# Nanobody variants against bacterial 4a-hydroxytetrahydrobiopterin dehydratase

The target is a bacterial 4a-hydroxytetrahydrobiopterin dehydratase.

Target sequence: MVLEAAELEKQLGDLPAWQCQSGRLVRTLTFRNFADALDFVNRVGKLAEEANHHPDILLHNWNQVTLTLWTHDAGGLTLLDVNLAHKIDAVAS

Starting nanobody, numbered sequentially along the chain: EVQLVESGGGLVQPGGSLTLSCAASGSISGIDLMAWYRQAPGKKRELVAGITSSGSTYYADSVKGRFTISRDNAKNSVYLQMNSLRAEDTAVYYCAVLIDRPRPFLHWGQGTLVTVSS

Modelled complex:
């Protein structure tokens, strides 16, 4: 179920590293080097497969990873996106 | 309300071992990721190890091969076996759990001190 605006605002308060852009949760992370960025991509991939919920993952500028979350079948952001965002944050720090 | 009860910290000599434990109780519904973090004085808090509800594990490079995370879903508990301890492992260790219902939220324990000193 797509989150209503008030509920989304509450959830974003608990996800300060993420921005809401056009109905998507977006976070960009910068790593020390390409190998660390790629390792992080693999960690995110493992979480996504386990959750059966897959972000767009962009490794770019050699050491940056941009993640975009939304629920295609719902046409917007759901609690599935929020839950995965929390797990991503846990393995990023 | 969620309660996280940590135990197992203490003073240990280099090369020694400790097991940290953390049990979650209270308003727990849908425990997902369980993890251990640590924070040394003057440093940022860092992930030490994480384990998902299906058993996938994640480790910081600095602890791979020395630390093992495990969980007991029936007891809502997570454990960190720490072997071959070094002075650099001295930190406050925090249990963290992600509870996904009614809303996803990451909960933190109060921390337990591990000191590795000769």
């Amino acid at each position: 179920m797509v989150l209503e605006a008030a509920e989304l605002e509450k959830q974003l308060g608990d996800l300060p590293a993420w921005q809401c852009q056009s109905g998507r949760l977006v976070r960009t992370l910068t790593f020390r080097n390409f190998a660390d960025a790629l390792d992080f991509v693999n960690r995110v991939g493992k979480l996504a497969e386990e959750a059966n919920h897959h972000p767009d993952i962009l490794l770019h500028n050699w050491n940056q990873v941009t993640l975009t979350l939304w629920t295609h079948d719902a046409g917007g952001l759901t609690l599935l996106d929020v839950n995965l965002a929390h797990k991503i944050d846990a393995v990023a720090s | 309300e969620v309660q996280l009860v940590e135990s197992g910290g203490g003073l240990v000599q280099p090369g020694g071992s400790l097991t940290l434990s953390c049990a979650a109780s209270g308003s727990i519904s849908g425990i997902d990721l369980m993890a251990w973090y640590r924070q040394a004085p003057g440093k940022k808090r860092e992930l030490v190890a994480g384990i998902t509800s299906s058993g996938s594990t994640y480790y910081a490079d600095s602890v791979k091969g020395r630390f093992t995370i495990s969980r007991d879903n029936a007891k809502n508990s997570v454990y960190l076996q720490m072997n071959s301890l070094r002075a650099e492992d001295t930190a406050v260790y925090y249990c963290a759990v992600l509870i996904d219902r009614p809303r996803p939220f990451l909960h933190w324990g109060q921390g337990t001190l591990v000191t590795v000193s000769s």

All structures and outcomes here are predictions from a model, and none has been checked by experiment.

## Step 1: S56N, Y58L and F105L

With S56N, Y58L and F105L, the nanobody is predicted to bind far more weakly than the starting design, which remains the current lead. Originally, binder Y58 lies against target R43, K46, L47 and V91, S56 hydrogen-bonds to target E50, and F105 rests on target D14. The variant cannot be placed reliably. Leucine may cover too little of the tyrosine's patch, though any of the mutations could be responsible.

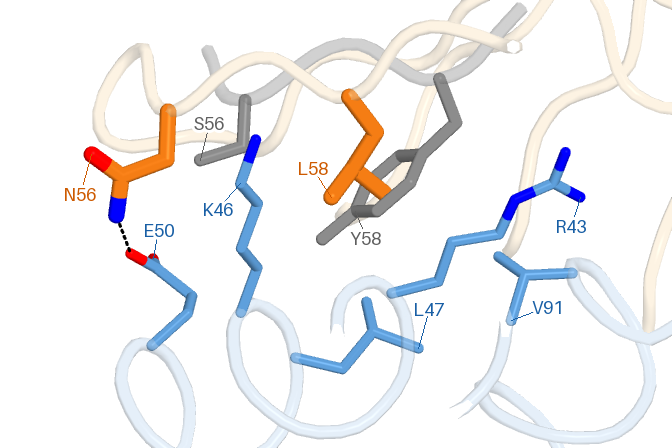
Y58L and S56N near target R43, K46, L47, E50 and V91, with old side chains gray, new ones orange and target residues blue. In every panel, a dashed line is a polar contact in that particular model; the description keeps to bonds found in a majority of the models.

## Step 2: R103K and P104L

The CDR3 pair R103K and P104L is far inferior by the score and is dropped. In the current lead, R103 touches target Q11, while P104 nestles against target V82, N83 and H86, its backbone hydrogen-bonding to H86. No dependable complex emerges afterward. Lysine preserves the charge, so losing proline's rigid ring is a plausible cause.

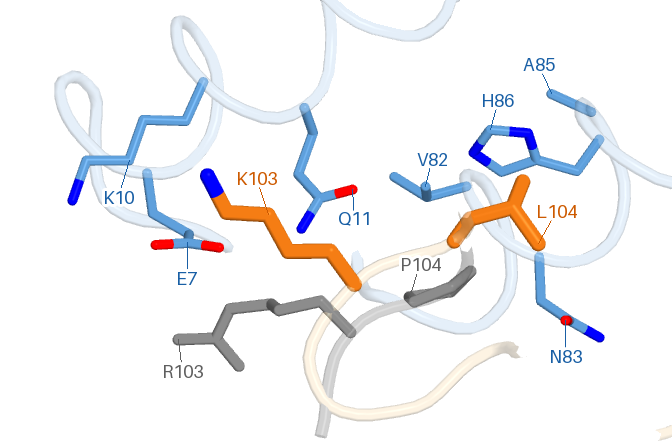
P104L and R103K, overlaid on the earlier pose, near target Q11, V82, N83 and H86.

## Step 3: G55A, D100N and P102G

Predicted binding is much weaker with G55A, D100N and P102G, so the lead stands. Binder G55 only grazes target E50, D100 brushes target N83, and P102 has no steady partner. These contacts do not explain why the variant's placement becomes uncertain; exchanging glycines and prolines may disturb loop shape.

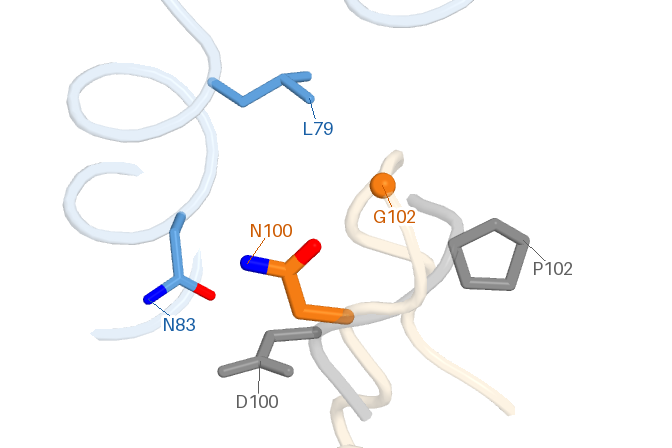
D100N and P102G with target L79 and N83.

## Step 4: Y58F and D100E

The variant carrying Y58F and D100E is predicted to bind more tightly and becomes the current lead. F58 keeps tyrosine's contacts with target R43, K46, L47 and V91, suggesting that the ring suffices on these nonpolar side chains and the carbon stems of the basic ones. E100, like the aspartate, only skims target N83.

Elsewhere, binder L33 gains contact with target K87 and S56 with target K46, while S54 loses its packing against target E50. Neither mutation can be credited alone.

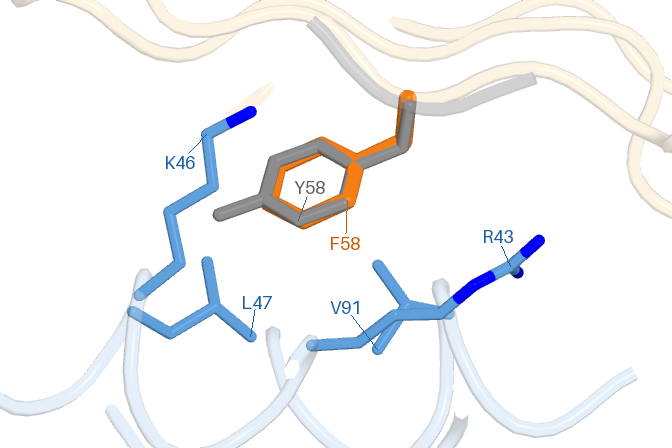
Y58F among target R43, K46, L47 and V91.

## Step 5: F58Y and R103H

Combining F58Y with R103H gives a far inferior design by the score, and neither is kept. The current lead's R103 touches target Q11 and forms a salt bridge with target D14; the variant has no clear binding mode. Since the starting design accommodates Y58, suspicion falls on histidine, which is shorter than arginine and mostly uncharged.

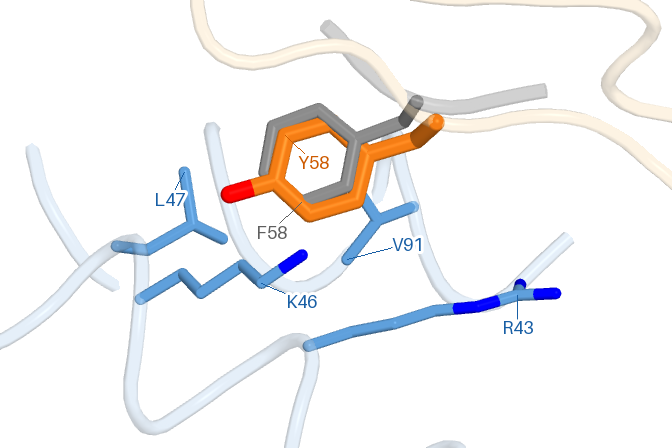
F58Y beside target R43, K46, L47 and V91.

## Step 6: T52K and P102L

T52K and P102L are predicted to weaken binding greatly and are set aside. Binder T52 sits against target E50 and hydrogen-bonds to it, whereas P102 hardly reaches target L79. Although lysine complements glutamate's charge, the model finds no convincing complex, perhaps because the side chain is too long for this spot.

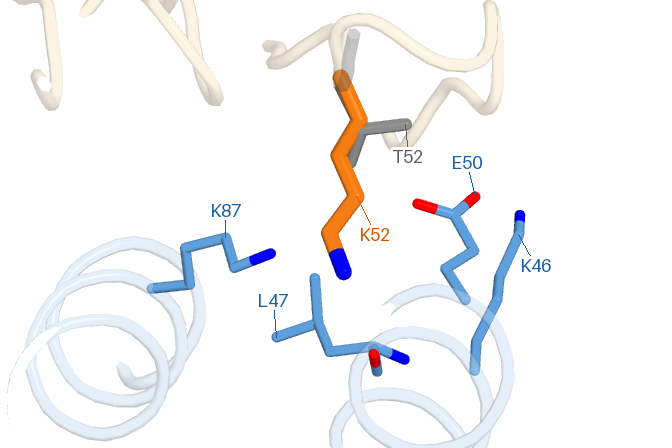
T52K, superimposed on the earlier pose, with target K46, L47, E50 and K87.

## Step 7: D32S, T57Q and P104N

By the score, the combination of D32S, T57Q and P104N is far inferior, leaving the lead unchanged. Binder D32, in CDR1, forms a salt bridge with target K87 and a hydrogen bond with N83. The backbones of binder T57 and P104 bond to target K46 and H86, respectively. Removing both a charge and a loop constraint could explain why the variant lacks a credible pose.

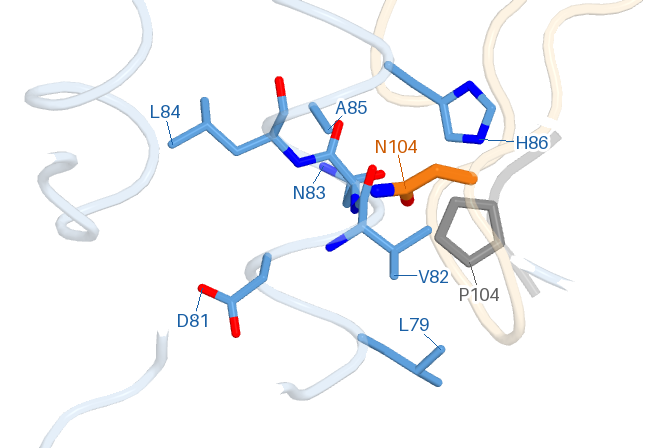
P104N, laid onto the earlier pose, near target V82, N83 and H86.

## Step 8: F58T and R103N

Much weaker binding is predicted for F58T with R103N, and both are discarded. The variant's contacts cannot be assigned. Threonine is probably too small to span the target surface from R43 to V91, and neutral asparagine cannot replace the salt bridge to target D14.

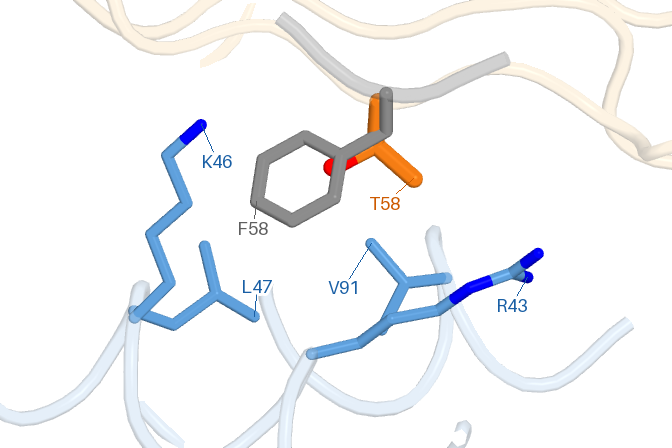
F58T facing target R43, K46, L47 and V91.

## Step 9: S54K and F58Q

The CDR2 mutations S54K and F58Q make the design far inferior by the score, so the lead holds. Beforehand, S54 only brushes target E50, while F58 covers the patch around target L47 and V91. The new complex is poorly defined, and trading that ring for a polar amide seems the likelier cause.

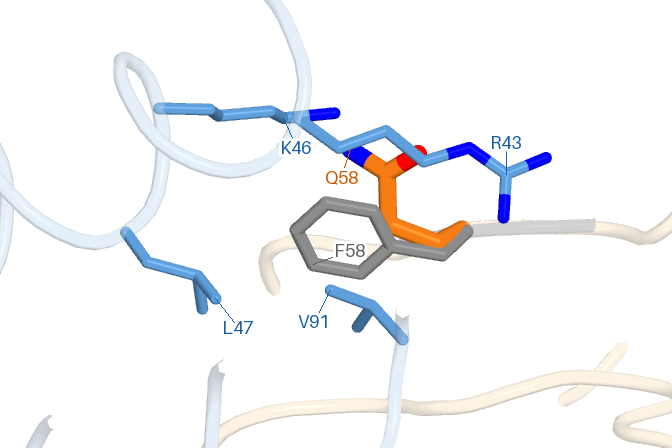
F58Q, overlaid on the earlier pose, with target R43, K46, L47 and V91.

## Step 10: L33V, L98Y and P104T

A nanobody with L33V, L98Y and P104T is predicted to bind far more weakly and is not retained. In the current lead, these positions meet neighboring helical residues of the target: L33 touches K87, L98 touches H86 and K87, and P104 touches V82 and N83. Without a trustworthy structure the effects cannot be separated, although the proline is again missing.

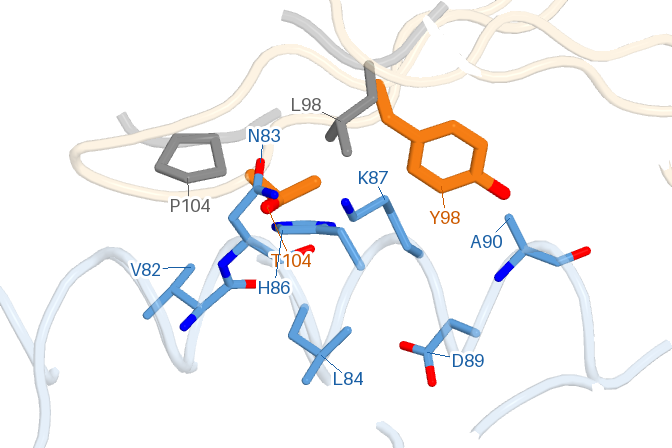
P104T and L98Y, placed on the earlier pose, near target V82, N83, H86 and K87.

## Step 11: F58W and F105S

Pairing F58W with F105S proves far inferior by the score, and the lead stays. The original rings contact the target's L47 patch and its D14, respectively, but the variant finds no settled position. Tryptophan may be too bulky, or serine may leave CDR3 with too little support.

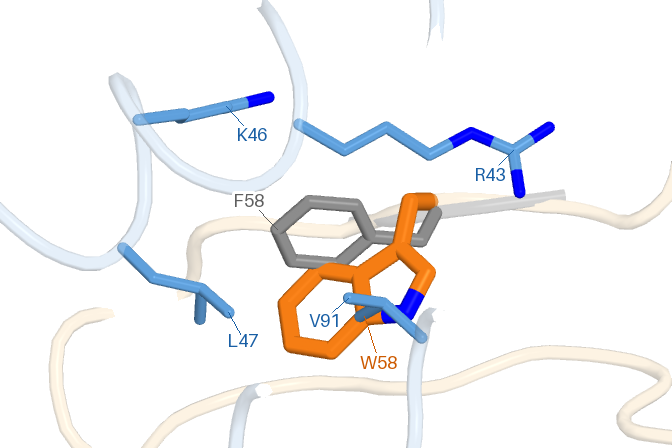
F58W alongside target R43, K46, L47 and V91.

## Step 12: L33F and F105R

With L33F and F105R, the design is superior by the score and takes over as the current lead. Where L33 reaches only target K87, F33 extends to A90 and V91 as well, plausibly burying more nonpolar surface. R105 lies against target D14 as the phenylalanine does; its charge may suit that acid, though no salt bridge appears.

Binder L47 loses a backbone hydrogen bond to target S93, and S56 eases away from target K46. Each mutation's share of the gain is unknown.

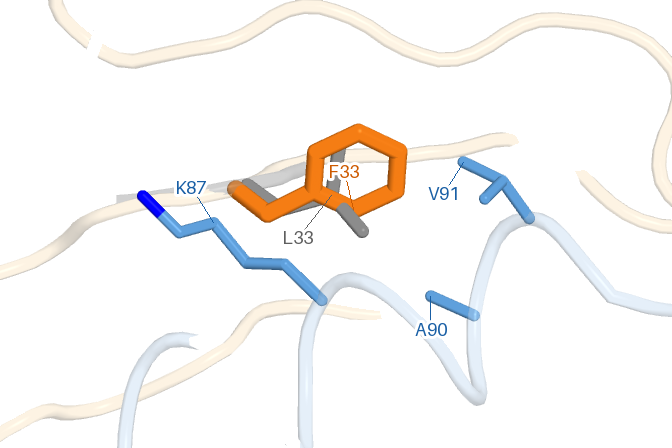
L33F next to target K87, A90 and V91.

## Step 13: F33L, S54G and F58Y

Together, F33L, S54G and F58Y leave predicted binding essentially unchanged, and the current lead is kept. L33 gives up target A90 and V91, and G54 loses serine's hydrogen bonds to target E50. Binder R103 and R105 also lose their interactions with target D14. In return, Y58 hydrogen-bonds to the backbone of target L47, and binder S56's backbone bonds to E50. These shifts may roughly cancel.

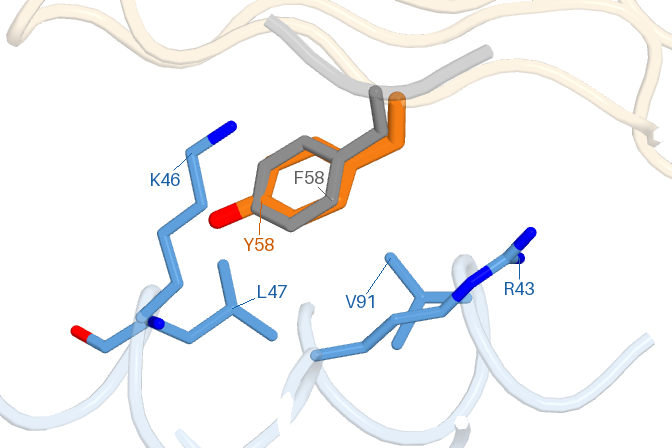
F58Y with target R43, K46, L47 and V91.

## Step 14: T52D and S53D

Introducing T52D and S53D sharply weakens predicted binding, so neither goes forward. In the current lead, T52 hydrogen-bonds to target E50, and S53 lies at the edge of contact with it. The variant cannot be positioned with confidence, consistent with repulsion between the new carboxylates and that glutamate.

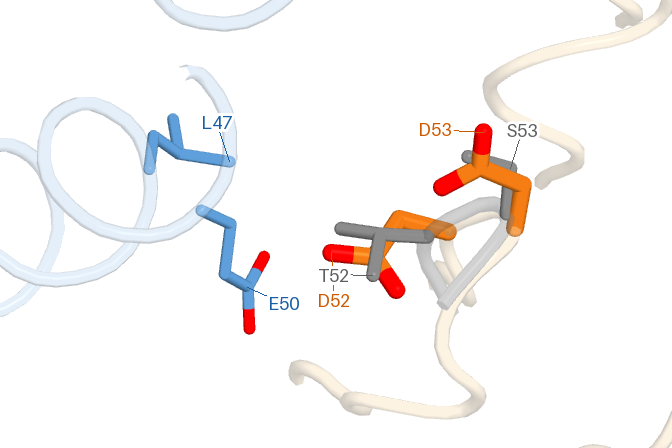
T52D and S53D near target L47 and E50.

## Step 15: F58Y and P104L

F58Y with P104L is far inferior by the score and is rejected. Proline's fit against target V82, N83 and H86 gives way to an uncertain arrangement. Because Y58 is tolerated in step 13, and P104L also features in the loss at step 2, the proline replacement is the probable cause.

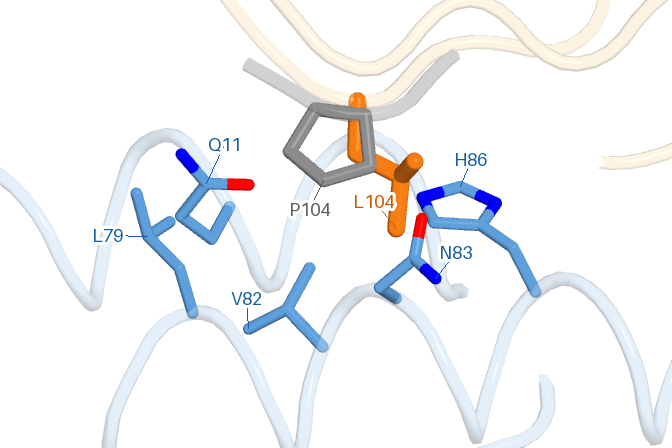
P104L, superimposed on the earlier pose, with target Q11, L79, V82, N83 and H86.

## Step 16: P104H and R105Q

The design bearing P104H and R105Q is predicted to bind much more weakly, and the lead is unaltered. No reliable interface remains to inspect. Histidine may fit poorly where proline meets target V82 and H86, and glutamine removes a positive charge beside target D14.

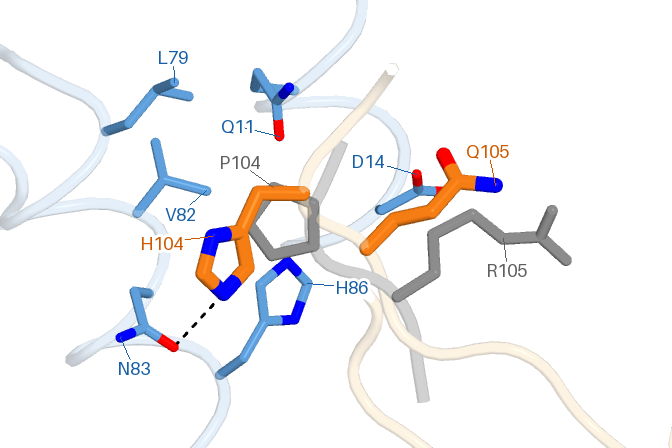
P104H and R105Q among target Q11, D14, V82, N83 and H86.

## Step 17: S56K and L98V

S56K and L98V yield a far inferior variant by the score, and it is dropped. Binder S56 lightly touches target K46 and E50, and L98 leans on target H86 and K87. The variant's pose is unresolved; lysine might be repelled by K46, or the shorter valine might fail to reach the helix.

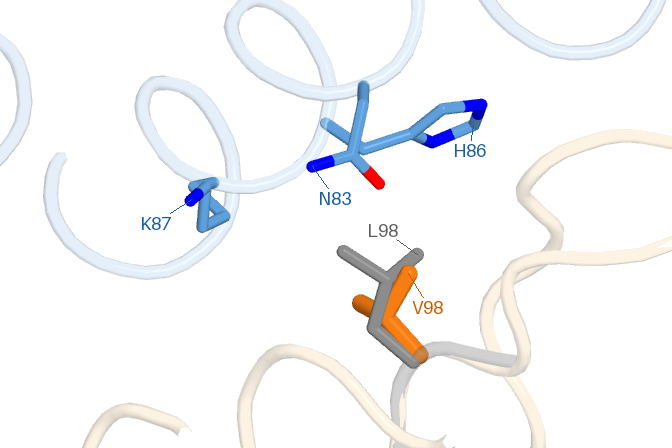
L98V, laid onto the earlier pose, beside target N83, H86 and K87.

## Step 18: S53T, S54G and L98F

Tighter binding is predicted for S53T, S54G and L98F, which all enter the current lead. F98 retains leucine's contacts with target H86 and K87 and adds N83, against which binder E100 now also settles. T53 stays marginal to target E50, and G54 keeps only the backbone hydrogen bond to it.

Binder D32 loses its hydrogen bond to target N83, Y37 its packing against target A90, and R103 its packing against target Q11. Broader coverage by F98 is a reasonable explanation for the gain, but no variant isolates it.

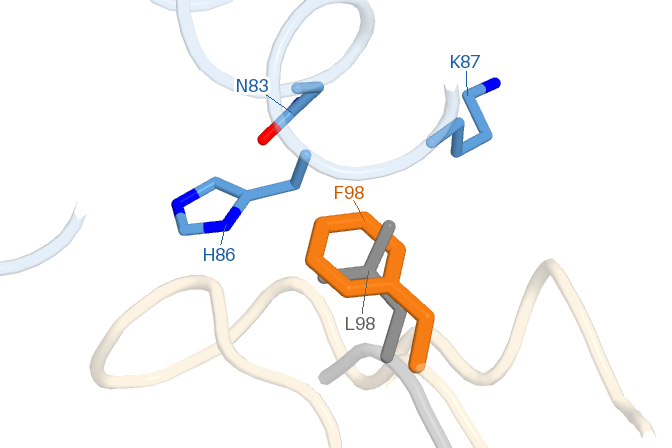
L98F against target N83, H86 and K87.

## The resulting design

The step 18 variant is the best overall and is predicted to bind far more tightly than the start, with a confidently modelled interface. It carries L33F, S53T, S54G, Y58F, L98F, D100E and F105R.

Final sequence: EVQLVESGGGLVQPGGSLTLSCAASGSISGIDFMAWYRQAPGKKRELVAGITTGGSTFYADSVKGRFTISRDNAKNSVYLQMNSLRAEDTAVYYCAVFIERPRPRLHWGQGTLVTVSS

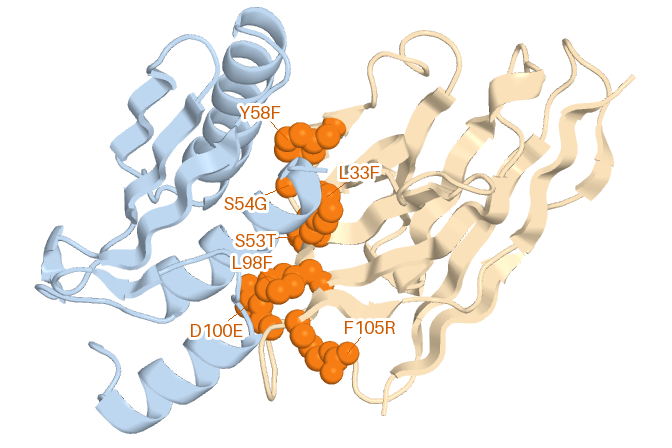
The final complex, with the target pale blue, the binder pale orange and side chains that differ from the start as orange spheres.

## What this target wants from a binder

The predictions favor aromatic rings laid over the target's helices: binder F58 on R43, K46, L47 and V91, binder F33 on K87, A90 and V91, and binder F98 on N83, H86 and K87. Tyrosine is also accommodated at 58.

Around these rings, they favor an acid at binder 32 for target K87, arginine at 103 for target D14, threonine at 52 for target E50, and proline at 104 beside target V82 and H86. The backbones of binder G54, T57 and Y59 hydrogen-bond to target E50, K46 and R43, respectively, and framework Y37 bonds to the backbone of target A90.

They disfavor designs that replace binder P104 or R103, put charge at 52, or carry a nonaromatic residue or tryptophan at 58. Every step combines mutations, so these single-position preferences remain inferences.